User: The target is an AB hydrolase-1 domain-containing protein from Pseudonocardiaceae.

Target sequence: MVEQWVRAGSVELWSEVLGEDGGAPVLLVMGANAPAHGWPDEFVALLVAGGCRVVRYDHRDTGRSTKTEAGDYGMGDLARDAVAVLDAHGVERAHVVGMFS

Starting minibinder: PFYVVFLLDVDRKKGKKKPPKKSIKLVVKIIKKFFPNFRSEIFIFEDDSSFLFDSMSSYFNYLKKYFKKQ

Predicted starting complex, target first:
Amino acid sequence: MVEQWVRAGSVELWSEVLGEDGGAPVLLVMGANAPAHGWPDEFVALLVAGGCRVVRYDHRDTGRSTKTEAGDYGMGDLARDAVAVLDAHGVERAHVVGMFS
Amino acid sequence: PFYVVFLLDVDRKKGKKKPPKKSIKLVVKIIKKFFPNFRSEIFIFEDDSSFLFDSMSSYFNYLKKYFKKQ
Repeated sequence: MVEQWVRAGSVELWSEVLGEDGGAPVLLVMGANAPAHGWPDEFVALLVAGGCRVVRYDHRDTGRSTKTEAGDYGMGDLARDAVAVLDAHGVERAHVVGMFS
Repeated sequence: PFYVVFLLDVDRKKGKKKPPKKSIKLVVKIIKKFFPNFRSEIFIFEDDSSFLFDSMSSYFNYLKKYFKKQ
């Protein structure tokens, strides 16, 4: 497991990568108000065991990431956050798996 | 919960690359194993754009529109 704090403009995002560097990249994107640890550890472990390199992160205002003023960002900011996380972990392409609540 | 599976093709070097079909099938199989009791929707966004930002923007805007229609 490799943990990394990622700067995305004015915020810092907590992230981690699990699995071997050569694994098929998967980005886990949690629902808007839940932290990355909402993904079950066994689910992540099966992805890794299956040969995936899994990246997950806490959205701004969640978990360990920077807390901002409510409504002070939009979908473009969330998209830039995701890109910053992938860039920090050297991931050029990924399967994105999201959860909605 | 909803599940979205899509491939982002970010080409930091010139060229087109396609995702391995086996890794997509593996991810879908594992999702179905862990979330069988909820209605799950798997959306595959295929995008040949070299801009990861455009693909992620489409994803987040789709979420916003979908929940607005609920």

Advisor: All structures and binding effects here are computed predictions, not experimental findings.

User: The first design swaps V to F at position 4 and F to Y at position 34. Strand residue V4 pairs with target G98 and touches F100; helical F34 contacts target E42 and F43. Does binding strengthen?

Advisor: No, predicted binding weakens. No reliable pose emerges, leaving the cause open.

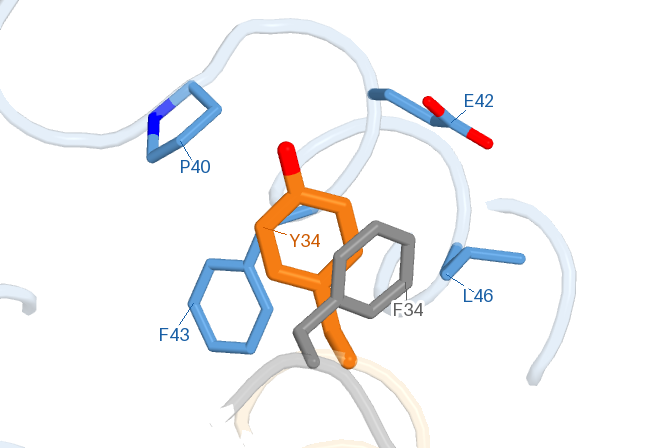
F to Y at position 34 near target E42 and F43, with old side chain gray, new orange and target residues blue. Dashes in these pictures mark polar contacts in a single prediction; the description keeps to bonds found in a majority of the models.

User: Take L to K at position 8, I to F at 42 and L to V at 52. Strand residue L8 touches target V96, I42 lacks steady contact, and helical L52 meets target V83 and L86. Is this a stronger binder?

Advisor: No, it is predicted to be weaker, with an uncertain pose. Putting charge beside V96 may contribute.

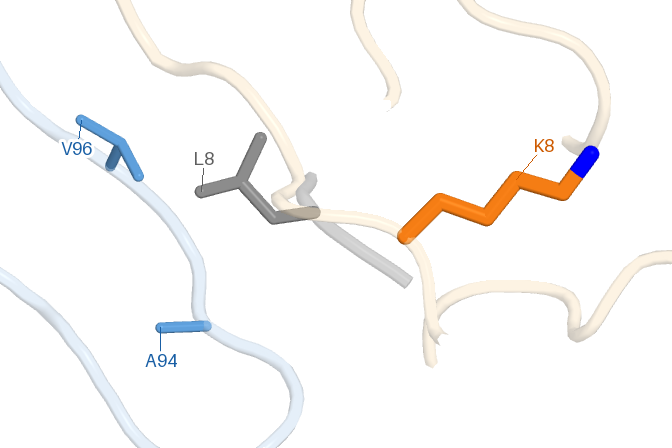
L to K at position 8, with target A94 and V96.

User: Next come L to I at position 7, P to M at 20, F to M at 34 and S to K at 55. L7 grazes target H95, F34 contacts target E42 and F43, and P20 and S55 lack steady contacts. Would skipping this design mean missing a better binder?

Advisor: Yes, predicted binding improves, making it the running best. I7 rests against target H95, loop residue M20 reaches R93 and H95, and M34 adds L46; K55 stays uninvolved. Broader packing may help, but no swap is isolated.

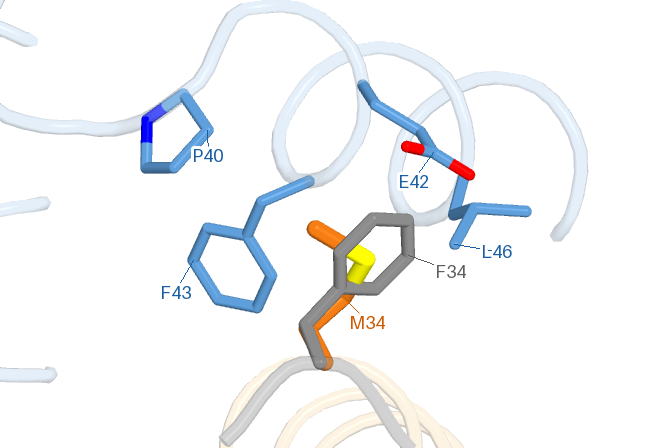
F to M at position 34, with target E42, F43 and L46.

User: Now V to H at position 4, I to F at 24 and V to I at 27. V4 pairs with target F100; in the first helix, I24 touches target H95 and V27 target L47. Is complex formation favored?

Advisor: It is favored in the prediction, giving a new running best. H4 keeps the backbone bond and F24 only brushes H95, while I27 adds target H95 and V97. Its extra carbon may fill space there.

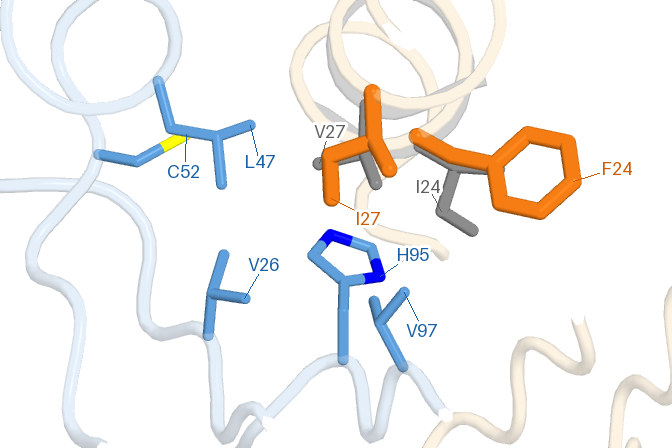
V to I at position 27 and I to F at 24, with target L47, H95 and V97.

User: Consider H to V at position 4, D to W at 11 and I to Y at 27. H4 pairs with target F100, D11 touches target R93, and I27 contacts target L47, H95 and V97. Has binding improved?

Advisor: No, predicted binding declines sharply. V4 and W11 keep those partners, while Y27 adds target V26 and a hydrogen bond to H95. Binder D9 and S23 lose their hydrogen bonds to H95, so tyrosine may disturb that neighborhood.

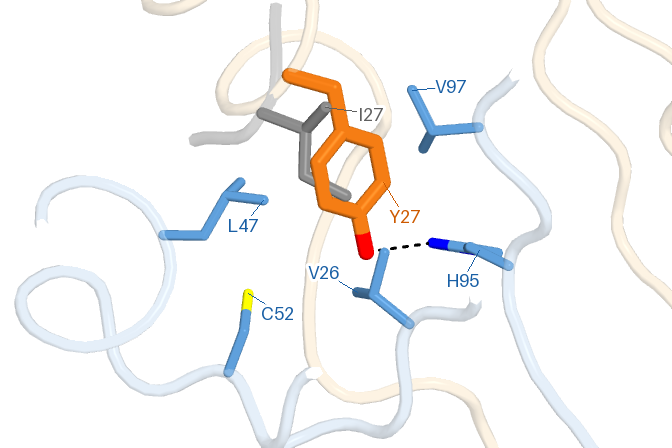
I to Y at position 27, with target V26, L47 and H95.

User: What about H to D at position 4, R to Y at 12 and F to P at 24? H4 pairs with target F100, loop residue R12 salt-bridges target D87, and F24 grazes target H95. Would ordering this give me a better binder?

Advisor: No, a much worse one is expected, with no dependable pose. Tyrosine cannot replace the salt bridge, and proline may disrupt the helix.

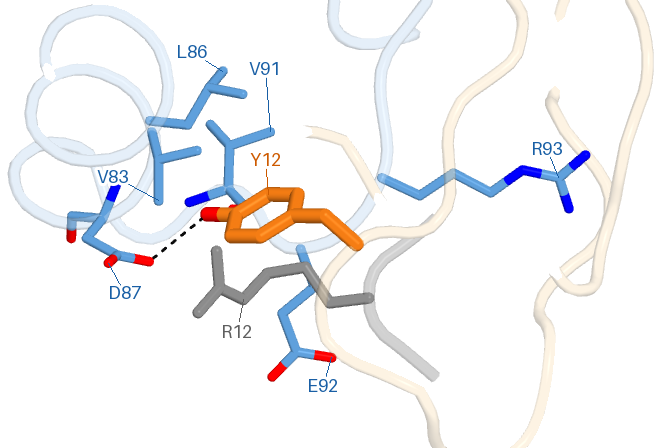
R to Y at position 12, with target D87 and E92.

User: Take S to L at position 23, Y to W at 66 and Q to N at 70. Only helical S23 has a steady contact, a hydrogen bond to target H95. Does binding strengthen?

Advisor: No, predicted binding roughly matches the running best, which stays. L23 touches target A24 and H95, W66 reaches F100, and N70 remains free. New packing may offset the lost bond.

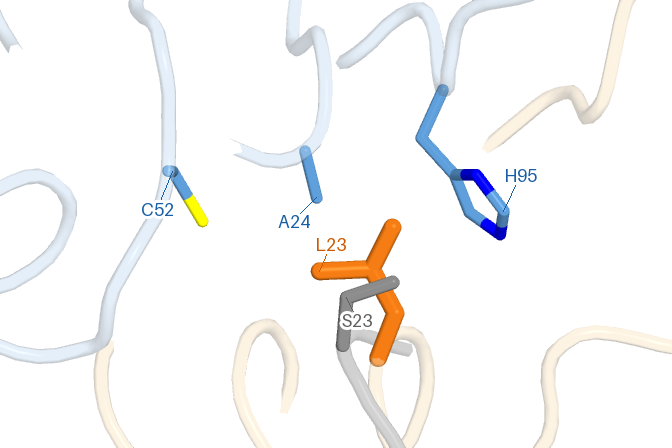
S to L at position 23, with target A24 and H95.

User: Helical L26 rests on target G50. Is L to V at position 26 a stronger binder?

Advisor: No, it is predicted to bind about as well and is not kept. Valine still reaches G50, so leucine's length seems unnecessary.

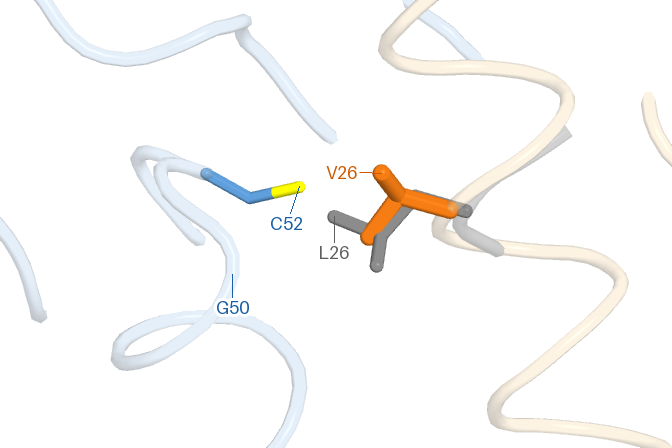
L to V at position 26, with target G50 and C52.

User: Next are D to F at position 9 and L to I at 63. Strand residue D9 hydrogen-bonds to target H95; helical L63 touches target F100. Would skipping these mean missing a better binder?

Advisor: Yes, predicted binding is far better, and this becomes the running best. F9 lies against target R93 and A94, I63 retains F100, and M20 gains a backbone hydrogen bond to H95. A ring may suit arginine's long side chain, though either swap could be responsible.

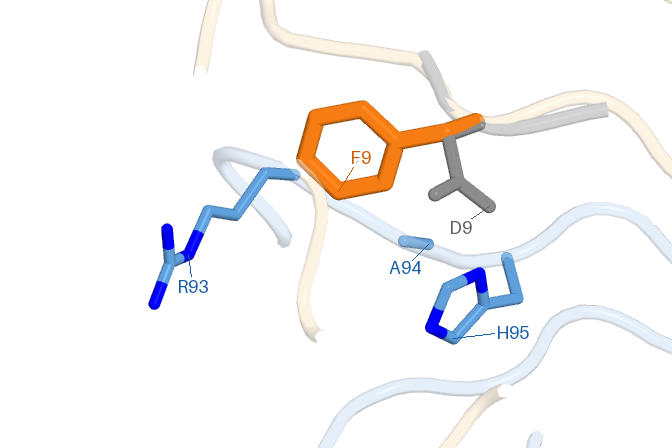
D to F at position 9, with target R93, A94 and H95.

User: Now I to F at position 7 and K to I at 64. I7 contacts target V97, and helical K64 target M75. Is complex formation favored?

Advisor: It is strongly disfavored in the model. F7 still meets V97, but I64 loses M75. The ring may be too bulky, or isoleucine too short.

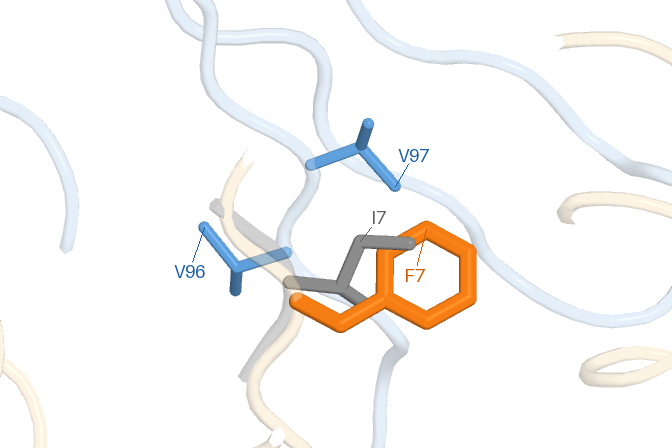
I to F at position 7, with target V96 and V97.

User: Consider Y to A at position 59 and F to V at 67, both in the second helix. Y59 touches target V96 and hydrogen-bonds to G98's backbone; F67 contacts target F100 and S101. Has binding improved?

Advisor: No, predicted binding falls steeply. Neither replacement holds a contact, probably because small side chains cannot reach the target's strand.

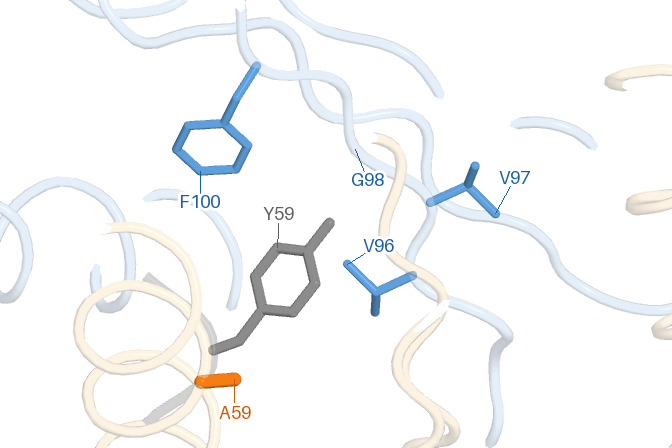
Y to A at position 59, with target V96 and G98.

User: What about M to L at position 34 and F to I at 60? M34 touches target P40, E42, F43 and L46; helical F60 spans target V29, M75, L78 and A79. Would I get a better binder?

Advisor: No, a worse one is predicted. L34 loses only P40, while I60 loses every steady contact, making the missing ring the likelier cause.

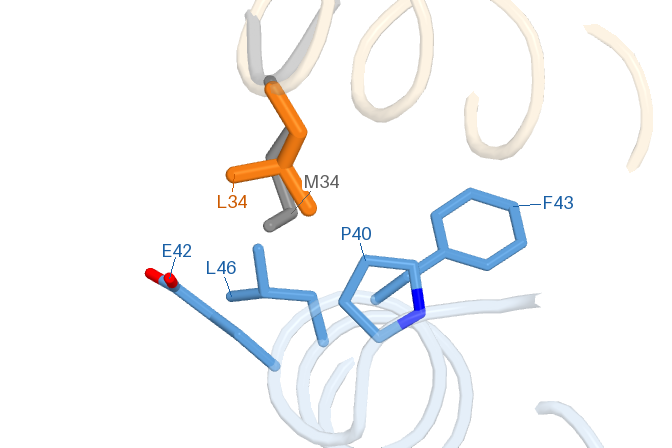
M to L at position 34, with target P40, F43 and L46.

User: Take D to Q at position 11, R to H at 12, F to V at 24 and M to L at 56. D11 touches target R93, R12 holds target D87, V91 and E92, and F24 meets target H95. Helical M56 contacts target A79, A82, V83 and V96. Does binding strengthen?

Advisor: No, predicted binding weakens greatly. Q11 and V24 only skim their partners, H12 disengages, and L56 keeps just the alanines. Lost reach and the missing salt bridge plausibly contribute.

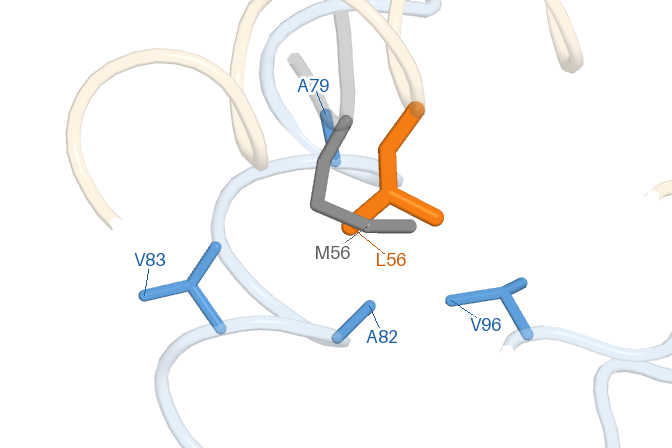
M to L at position 56, with target A79, A82, V83 and V96.

User: Loop residue F35 nestles against target W39, P40 and M99. Is F to V at position 35 a stronger binder?

Advisor: No, it is predicted to be weaker. Valine merely brushes M99, suggesting this hydrophobic patch needs a larger side chain.

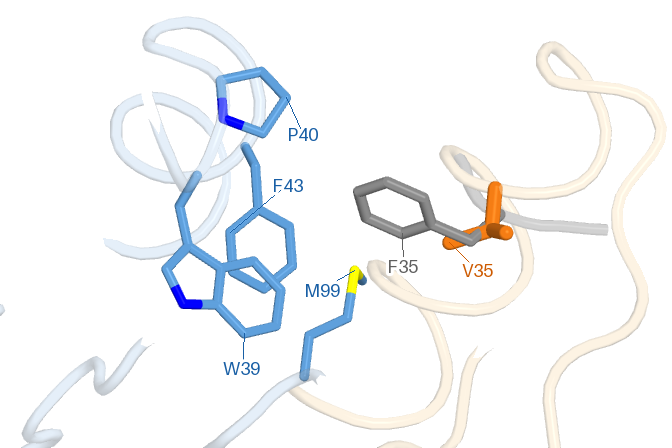
F to V at position 35, with target W39, P40 and M99.

User: Next are Y to I at position 3, L to A at 8 and F to Y at 53. Strand residue Y3 touches target M99 and S101, L8 pairs with target V96, and helical F53 contacts target G76, A79 and R80. Would skipping these mean missing a better binder?

Advisor: No, predicted binding drops substantially. I3 loses S101, A8 keeps its backbone bond, and Y53 loses steady contact. The added hydroxyl may fit poorly against the target's helix, though the smaller side chains could also matter.

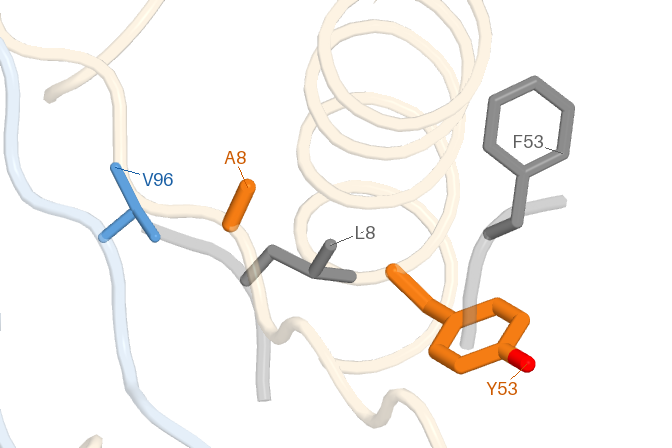
F to Y at position 53 and L to A at 8, with target V96 and the old binder laid onto the new pose.

User: M34 touches target P40, E42, F43 and L46. Is complex formation favored by M to F at position 34?

Advisor: It is favored in the prediction, giving a new running best. F34 keeps all but P40, so the contacts alone don't explain the gain. This reversal suggests the third design improved through its other swaps.

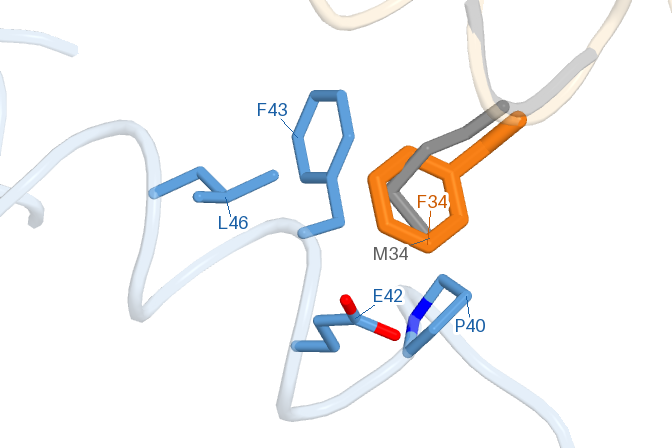
M to F at position 34, with target E42, F43 and L46.

User: Which design is best overall?

Advisor: That last one, predicted to bind far better than the start, with a confidently modelled interface. It carries H4, I7, F9, M20, F24, I27, K55 and I63, with F34 restored.

Final sequence: PFYHVFILFVDRKKGKKKPMKKSFKLIVKIIKKFFPNFRSEIFIFEDDSSFLFDKMSSYFNYIKKYFKKQ

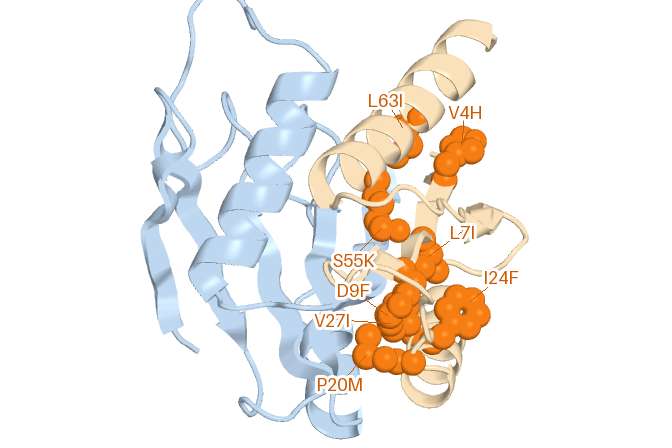
The final complex, target pale blue and binder pale orange, with side chains that differ from the start as orange spheres.

User: What does this target want from a binder?

Advisor: The predictions favor a strand whose positions 4, 6, 8 and 10 pair with target F100, G98, V96 and A94, with an aromatic at 9 beside target R93 and arginine at 12 for target D87.

Around the first helix, they favor isoleucine at 27 against target L47 and V97, and phenylalanines at 34 and 35 against target F43 and W39, respectively. On the second, they favor aromatics at 53, 59, 60 and 67 and methionine at 56, covering the target's A79 helix and neighboring strand.

Avoid shrinking F35. With less certainty, since these swaps come in groups, avoid shrinking the second helix's aromatics, replacing R12, enlarging I7 or I27, or adding charge at 8 or a hydroxyl at 53.